User: This site poses a mixed chemical problem. Two helices and the loop between them present greasy patches right beside positive and negative charges, so a binder has to bury hydrophobic surface without stranding a charge or pressing like charges together. The target is a GIY-YIG domain-containing protein from Gemella, and the starting binder is a nanobody. Both sequences follow, numbered sequentially along each chain.

Target: MTKSFMYVVKCSDDTLYAGYTTNILRRLEVHNEKKGAKYTKSRVPVILKYYEEFLTKSEAIKREYAFKQLKKENKLAYIQENLTQEKKNYIKEINAKLKEKNNAVFSTNTNRKP

Starting nanobody: QVQLQESGGGLVQAGDSLRLSCTTSGSIDSIQVFGWFRQAPGEEREFGASIWPGDLTSYADSVKGRFTISRDNAKNTVYLQMNSLKAEDTAVYYCAAANEVRGPRGRRYDYWGQGTQVTVSS

In silico complex, binder last:
């Protein structure tokens, strides 16, 4: 069964963006390629800030909608209340993979330019 | 200026269900978040569940799938439905509320009830 996620990224301007995906890493890569959403195109790079996993798309979309309605302070407080050690570890892993991919691209451009 | 009163605690057997109620009164129009916390003897008070605007809910891992937080705004009451109770759920349960959340981990719960005892015997 394909897993469904509500996810939250922190944008380069320190704002939050929430969305739905079945693959967090791939979706964030799409955002950082400026192909994700209108809001995030001008605010790359994004990093993963939070996520919730659901068995169904319907559950994930409902959670995304409810989260989007919160004021920013409530969004941050909600994340802090729900950010388990397991989620922290996963977020760290995803962000490391995003940074590694970005470093490989930049290293190719920077270090290979004689 | 906000009062919270818990009720519904008691002595039950493992596997039983119990529903806690928290009636709210006073200047409640600006309340943003309600929560249920619990404190076992000799332990620190721990988060159990919370309900946020738009009925967004969250749960501690230890109660997820067994407890359900809900509210009835017409009755100014917040509920905690506790199913499949275990001995480790024995604690004083506190209702809490916040007018506005002030940062990610600041003082988010401004008002607290007196607590209601839940005892789960094996």
């Amino acid at each position: 069964m394909t897993k469904s996620f509500m996810y939250v990224v922190k944008c380069s301007d320190d704002t939050l963006y929430a969305g739905y995906t079945t693959n967090i890493l791939r979706r964030l890569e799409v955002h950082n390629e400026k192909k994700g959403a209108k809001y995030t195109k001008s605010r790359v790079p994004v990093i993963l800030k939070y996520y919730e996993e659901f068995l169904t798309k319907s559950e994930a979309i409902k959670r995304e909608y409810a989260f989007k309605q919160l004021k920013k302070e409530n969004k941050l407080a909600y994340i802090q209340e729900n950010l388990t050690q397991e989620k922290k570890n996963y977020i760290k892993e995803i962000n490391a993979k995003l940074k590694e991919k970005n470093n490989a691209v930049f290293s190719t451009n920077t270090n290979r330019k004689p | 200026q906000v009062q919270l009163q818990e009720s519904g605690g008691g002595l039950v057997q493992a596997g039983d269900s119990l529903r806690l109620s928290c009636t709210t009164s006073g200047s409640i129009d600006s309340i943003q978040v309600f929560g249920w916390f619990r404190q076992a003897p000799g332990e620190e008070r721990e988060f159990g569940a919370s309900i946020w605007p738009g009925d967004l809910t969250s749960y501690a891992d230890s109660v997820k799938g067994r407890f359900t937080i809900s509210r009835d705004n017409a009755k100014n009451t917040v509920y905690l439905q506790m199913n499949s109770l275990k001995a480790e759920d024995t604690a004083v349960y506190y209702c809490a509320a916040a007018n506005e959340v002030r940062g990610p981990r600041g003082r988010r719960y401004d008002y607290w009830g007196q607590g209601t005892q839940v005892t789960v015997s094996s």

What does the starting interface look like?

Model: Everything here, structures and binding effects alike, is a computed estimate that only experiments could confirm. In the starting model, the binder's Trp52 and Leu56, both in CDR2, cover much of the greasy surface: Trp52 lies against the target's Asn74, Ala77, Tyr78 and Glu81, and Leu56 against Arg63, Ala66, Leu70 and Tyr78. Polar contacts surround them. Binder residues Ser50, Trp52 and Tyr109 hydrogen-bond to the target's Glu81, Gln32 in CDR1 to Asn74, and Ser58 to Asn82. From CDR3, Val101 rests on Glu73 and Asn74, and Arg108 on Ala77.

User: The first candidate has methionine in place of Pro53, in CDR2. How does it fare?

Model: With methionine at 53, predicted binding is weaker, so the starting design remains the incumbent. Pro53 touches the target's Leu70, whereas the methionine model gives no reliable placement to read contacts from. Methionine is greasy too, so polarity doesn't explain the loss; its flexibility may contribute.

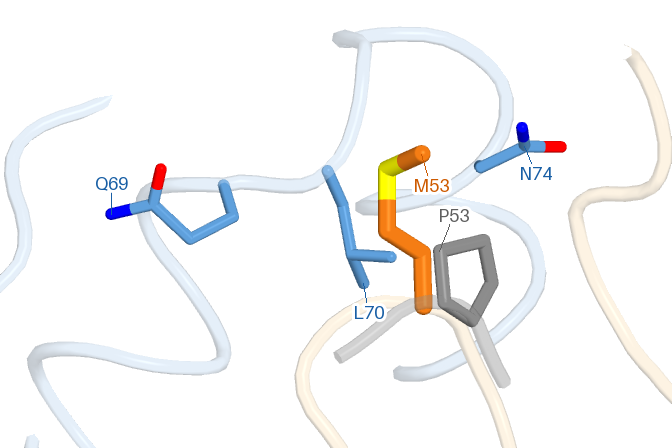
Methionine in place of the binder's Pro53, near target residues Gln69, Leu70 and Asn74, with the old side chain gray, the new one orange and the target's residues blue. Each close-up shows one of several predicted models, with close polar atoms joined by dashes; the text goes by what most predictions agree on, which may be fewer bonds.

User: What about tyrosine in place of Arg108, in CDR3?

Model: Tyrosine at 108 is expected to hurt, and the incumbent stands. Arg108 lies against the target's Ala77. No dependable interface emerges for the replacement, so the contacts can't say why an aromatic ring does less well here.

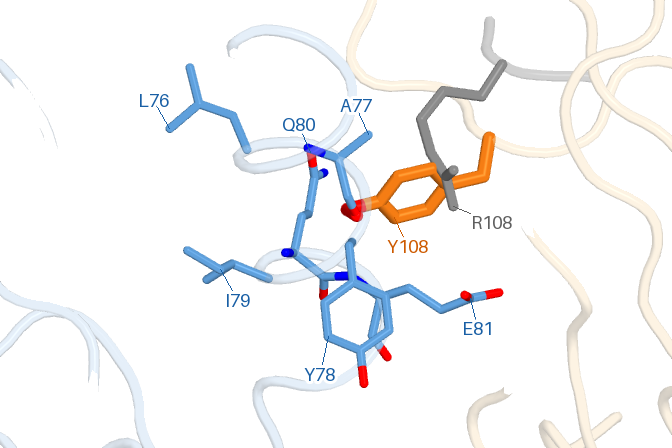
Tyrosine in place of the binder's Arg108, beside target residues Ala77, Gln80 and Glu81.

User: Back to position 53, this time with leucine in place of Pro53.

Model: Predicted binding is stronger with leucine, which is carried forward in the new incumbent. Proline's contact with the target's Leu70 gives way to one between Leu53 and Gln69. Elsewhere, the binder's Gln32 now touches Leu70 and hydrogen-bonds to the backbone of Gln69 and Lys71, while Thr57 loses its hydrogen bond to Arg63 and Tyr109 its bond to Glu81. The fuller CDR1 contact may account for the gain. Why leucine succeeds where methionine doesn't remains unexplained.

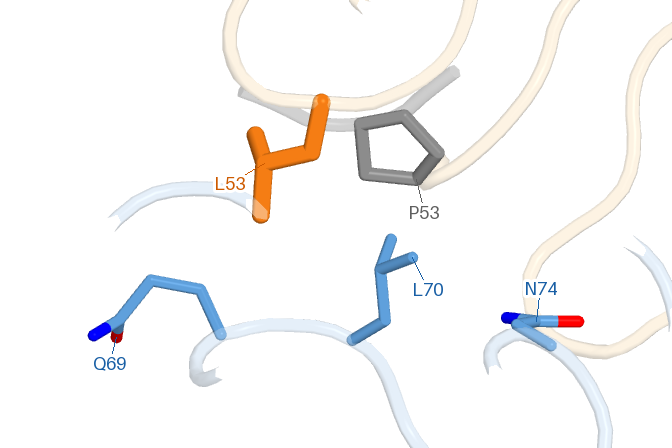
Leucine in place of the binder's Pro53, near target residues Gln69, Leu70 and Asn74.

User: Next comes glutamine in place of Ser58, toward the end of CDR2.

Model: Glutamine at 58 makes predicted binding much weaker, so serine stays. In the incumbent, Ser58 hydrogen-bonds to the target's Glu81 and Asn82 and lies against Glu81. The modelling finds no trustworthy arrangement for glutamine. It is polar like serine but longer, so a shortage of room is a reasonable inference.

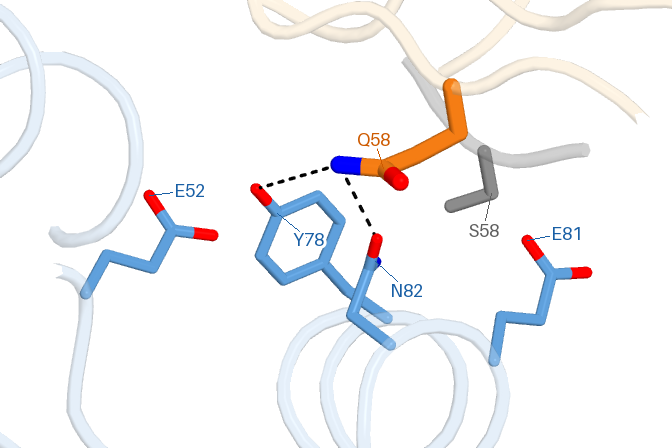
Glutamine in place of the binder's Ser58, near target residues Tyr78, Glu81 and Asn82.

User: And arginine in place of the newly installed Leu53?

Model: That replacement is expected to hurt badly, and Leu53 is kept. Leucine's contact is with the target's Gln69, and arginine yields no interface that can be trusted. A likely reason is charge: the target's Lys71 is close by in sequence and also positive.

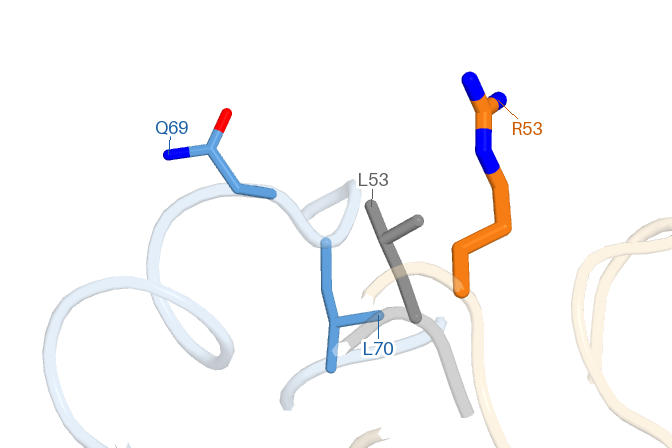
Arginine in place of the binder's Leu53, near target residues Gln69 and Leu70.

User: One residue along, a candidate carries serine in place of Gly54.

Model: Serine at 54 leaves predicted binding far weaker, and the incumbent is unchanged. Gly54 only grazes the target's Ala66, so little direct contact is at stake, and the serine model is too uncertain to interpret. Perhaps even a small side chain is too much at this point in the loop.

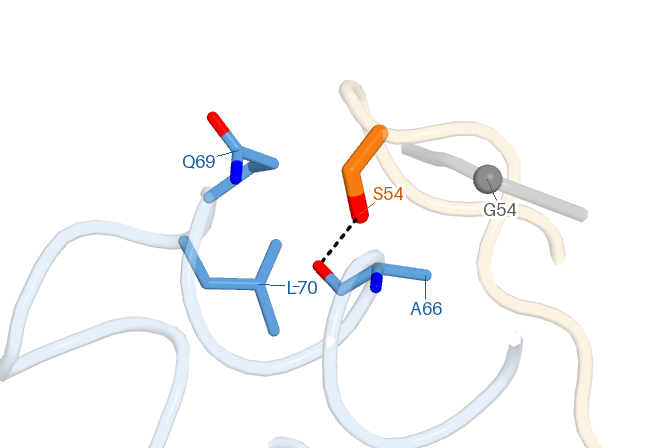
Serine in place of the binder's Gly54, near target residues Ala66, Gln69 and Leu70.

User: Now a CDR3 glycine: lysine in place of Gly106.

Model: Here predicted binding is weaker, and Gly106 stays. The glycine makes only slight contact with the target's Gln80 and Glu81, and lysine forms no lasting contact of its own. Nearby, the binder's Arg107 gains a contact with Ala77 and Tyr109 a hydrogen bond to Glu81, but Gln32 loses its contacts with Gln69, Leu70 and Lys71. Losing that CDR1 anchoring may outweigh the gains.

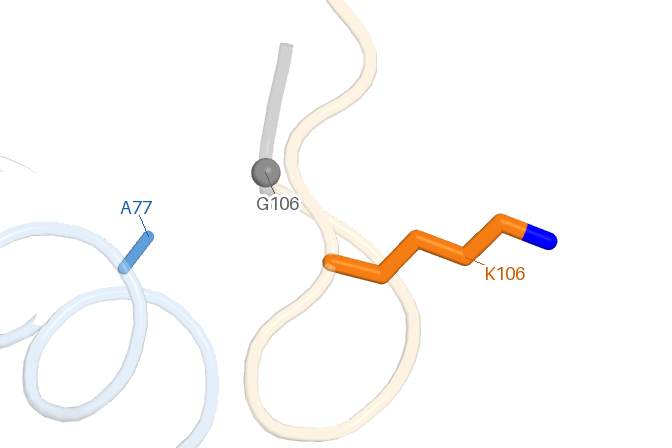
Lysine in place of the binder's Gly106, near target residue Ala77.

User: At the start of the CDR3 contact region, what does serine do in place of Asn99?

Model: Serine is expected to hurt severely, so Asn99 remains. That asparagine hydrogen-bonds to the target's Lys71 through its side chain and to Asn74 through its backbone. No dependable pose is available for serine, but its shorter side chain may fall short of Lys71.

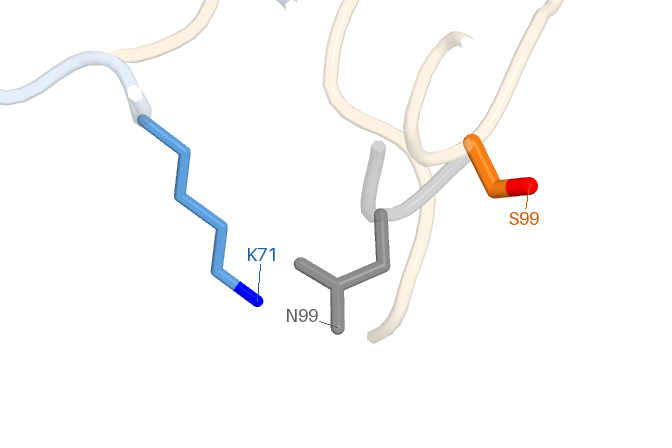
Serine in place of the binder's Asn99, near target residue Lys71.

User: Position 58 again, with glycine in place of Ser58.

Model: Glycine brings stronger predicted binding and joins Leu53 in the incumbent. This happens even though serine's hydrogen bonds to the target's Glu81 and Asn82 disappear, leaving only light contact with both. In return, the binder's Leu56 reaches Phe67, and Thr57 forms a hydrogen bond to Asn82 through its backbone. Removing the side chain may let this strand settle closer.

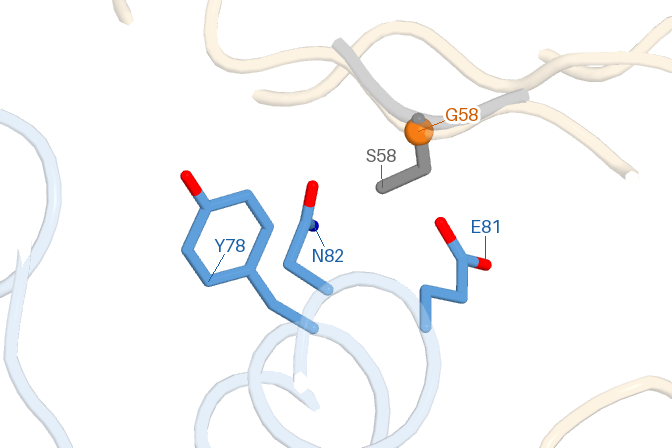
Glycine in place of the binder's Ser58, near target residues Tyr78, Glu81 and Asn82.

User: Does arginine in place of Asn99 behave differently from serine?

Model: No; predicted binding is again much weaker, and asparagine is kept. Arginine preserves the backbone hydrogen bond to the target's Asn74 but loses the side-chain bond to Lys71. Two positive charges would be poor neighbors, which probably contributes.

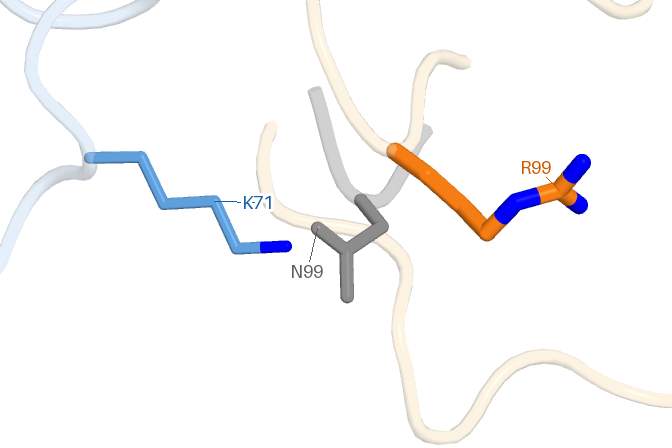
Arginine in place of the binder's Asn99, near target residue Lys71.

User: Then there is Leu56, in the middle of the CDR2 contact. What if methionine takes its place?

Model: Methionine at 56 makes predicted binding far stronger, and it enters the incumbent alongside Leu53 and Gly58. Leu56 already touches the target's Arg63, Ala66, Phe67 and Tyr78; methionine keeps all four and adds Leu70. In CDR3, Asn99 now lies against Lys71 and Glu100 hydrogen-bonds to the backbone of Glu73, though Gln32 gives up a contact with Lys71. A longer, flexible greasy side chain plausibly fills this pocket better.

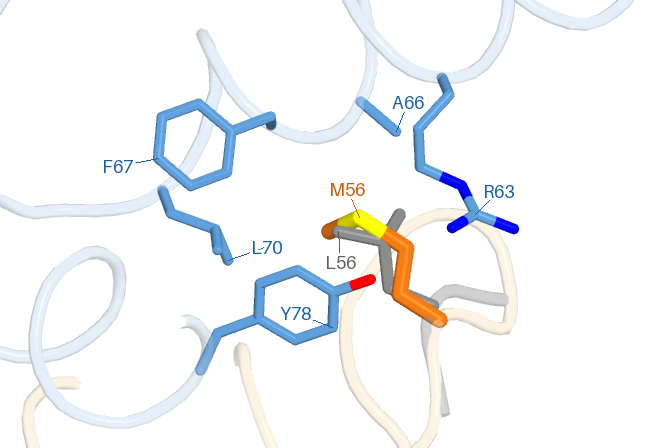
Methionine in place of the binder's Leu56, among target residues Arg63, Ala66, Phe67, Leu70 and Tyr78.

User: How about leucine in place of Trp52?

Model: This replacement is expected to hurt greatly, and tryptophan stays. Trp52 spans the target's Leu70, Asn74, Ala77, Tyr78 and Glu81, and also hydrogen-bonds to Glu81. Leucine retains only Tyr78. The smaller side chain can't cover the same surface or replace the hydrogen bond, which likely explains the loss.

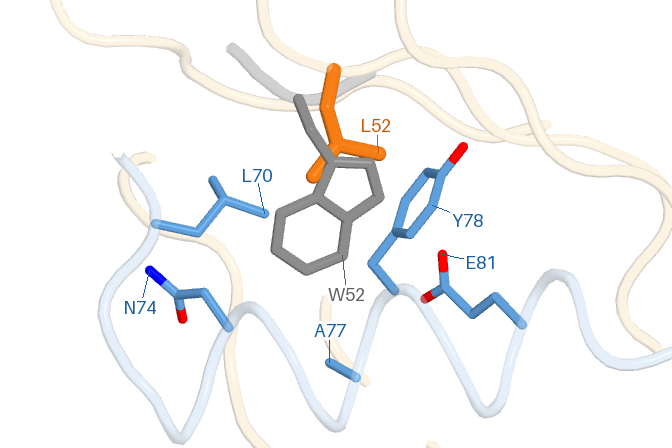
Leucine in place of the binder's Trp52, near target residues Leu70, Asn74, Ala77, Tyr78 and Glu81.

User: In CDR3, consider serine in place of Arg105.

Model: Predicted binding is essentially unchanged, so the incumbent stands. Arg105 has only marginal contact with the target's Ala77 and Gln80, and serine keeps a trace of the latter. The binder's Val101 also loses its contact with Asn74. With so little resting on this side chain, a neutral result is unsurprising.

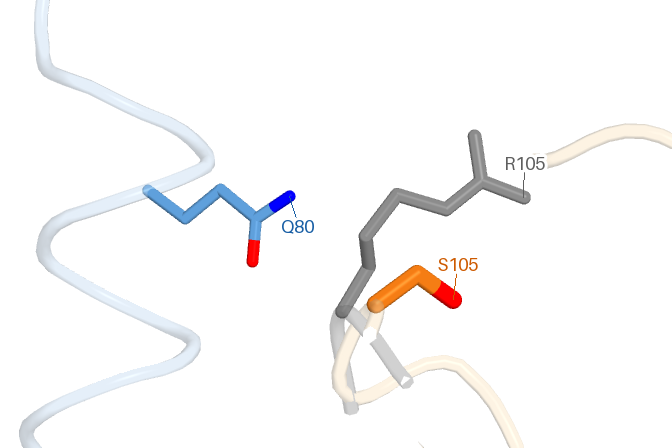
Serine in place of the binder's Arg105, near target residue Gln80.

User: Could an aromatic ring suit position 53? This candidate has phenylalanine in place of Leu53.

Model: Phenylalanine is expected neither to help nor to hurt appreciably, and leucine is retained. Leu53 touches the target's Gln69 and Leu70; phenylalanine keeps Gln69 but exchanges Leu70 for Ala66. Val101 again loses Asn74. One greasy contact replaces another, which may be why the two come out level.

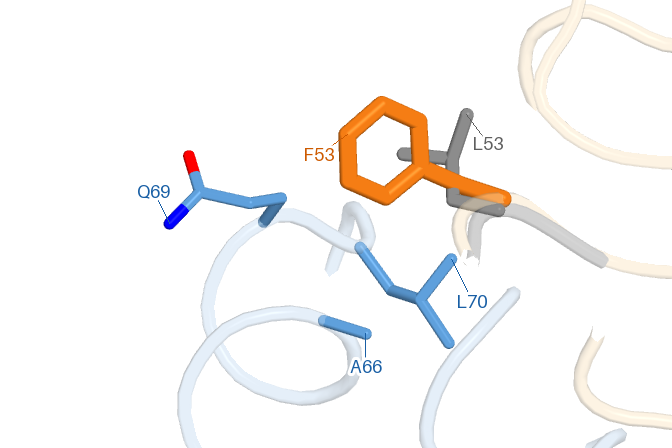
Phenylalanine in place of the binder's Leu53, near target residues Ala66, Gln69 and Leu70.

User: Next, a reversal of charge in CDR3: arginine in place of Glu100.

Model: The reversal leaves predicted binding about where it was, and Glu100 stays. The glutamate lies against the target's Lys71 and Glu73 and hydrogen-bonds to the backbone of Glu73. Arginine touches the same pair and forms a salt bridge with Glu73, but puts its positive charge close to Lys71. Those effects may roughly cancel.

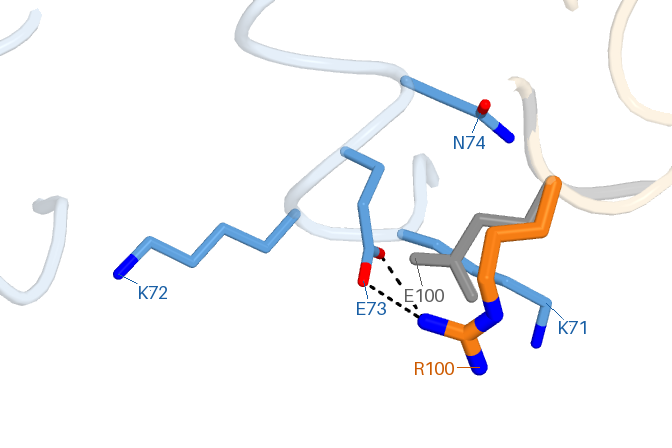
Arginine in place of the binder's Glu100, near target residues Lys71, Lys72, Glu73 and Asn74.

User: What does lysine do in place of Gly58?

Model: Lysine at 58 makes predicted binding much weaker, so glycine remains. Gly58 sits lightly against the target's Glu81 and Asn82. A positive charge near Glu81 might seem attractive, yet the model offers no settled interface. As with glutamine, size is the likelier obstacle.

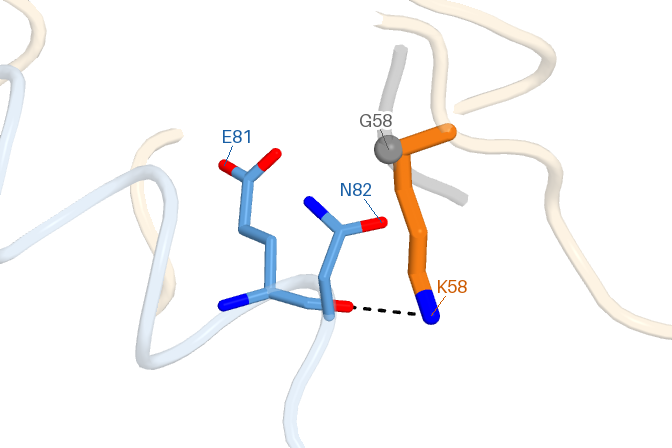
Lysine in place of the binder's Gly58, near target residues Glu81 and Asn82.

User: And tyrosine in place of Gly58?

Model: Tyrosine, too, is expected to hurt badly, and the incumbent is unchanged. It actually gains contacts, lying against the target's Glu81 and Asn82 and hydrogen-bonding to the backbone of Glu81, while Gln32 touches Lys71. But Phe47 in the binder's framework loses Glu81, Thr57 its bond to Asn82, and Asn99 its contact with Lys71. The bulky ring may be displacing its neighbors.

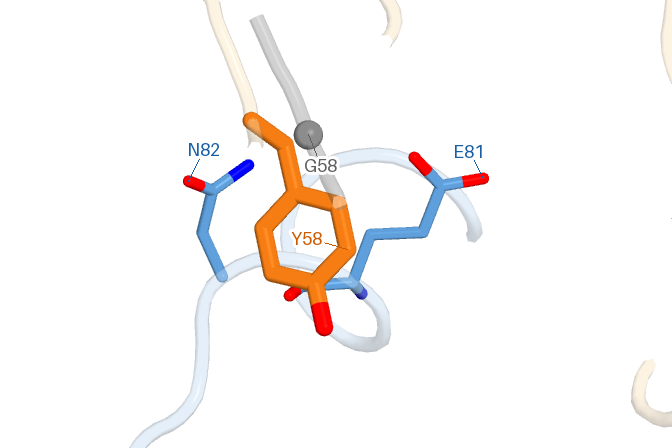
Tyrosine in place of the binder's Gly58, near target residues Glu81 and Asn82.

User: Finally for CDR2, there is lysine in place of Ser50.

Model: Predicted binding is far weaker with lysine, and Ser50 is kept. The serine hydrogen-bonds to the target's Glu81. Lysine's opposite charge might be expected to suit that glutamate, but its model is too unsure to show any contact. Its greater length may be the problem, though the contacts can't confirm it.

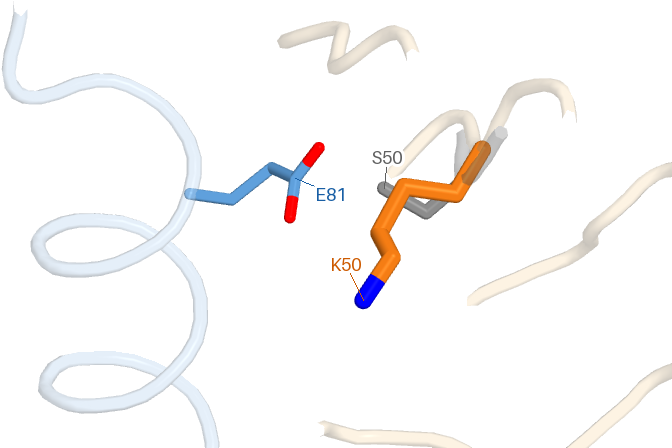
Lysine in place of the binder's Ser50, near target residue Glu81.

User: Which design comes out on top?

Model: The incumbent carrying leucine at 53, methionine at 56 and glycine at 58 does, with predicted binding far stronger than the starting design's.

Final nanobody: QVQLQESGGGLVQAGDSLRLSCTTSGSIDSIQVFGWFRQAPGEEREFGASIWLGDMTGYADSVKGRFTISRDNAKNTVYLQMNSLKAEDTAVYYCAAANEVRGPRGRRYDYWGQGTQVTVSS

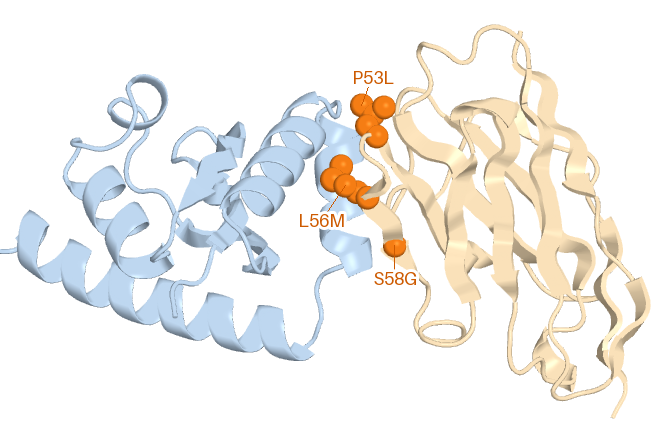
The whole final complex, with the target pale blue, the binder pale orange and the side chains that differ from the start shown as orange spheres.

User: So what does this target want from a binder?

Model: The predictions favor a greasy CDR2 core framed by precise polar contacts. At 52, they favor keeping tryptophan, which covers the surface from Leu70 to Glu81; leucine is too small a substitute. At 56, a long, flexible greasy side chain suits the pocket formed by Arg63, Ala66, Phe67, Leu70 and Tyr78. At 53, leucine or phenylalanine serves about equally well and arginine is to be avoided, but methionine's poor showing in the starting design warns that greasiness alone isn't enough.

Near Glu81 and Asn82, small residues are favored. Glycine beats serine at 58, while glutamine, lysine and tyrosine all fare badly, so extra contacts there don't guarantee a gain. Ser50 is best left alone on present evidence, although lysine is the only alternative examined. The glycines at 54 and 106 also look worth keeping, with one replacement tried at each.

In CDR3, the predictions favor asparagine at 99, beside Lys71, over either serine or arginine. Position 100 tolerates either charge, and 105 matters little. Arg108 is preferred to tyrosine for reasons the contacts don't reveal. Gln32 in CDR1 appears to be a useful polar anchor to Gln69, Lys71 and Asn74, though no replacement tests it directly. Above all, the predictions caution against adding bulk where CDR2 lies close to the target, or positive charge beside Lys71 without a partner such as Glu73.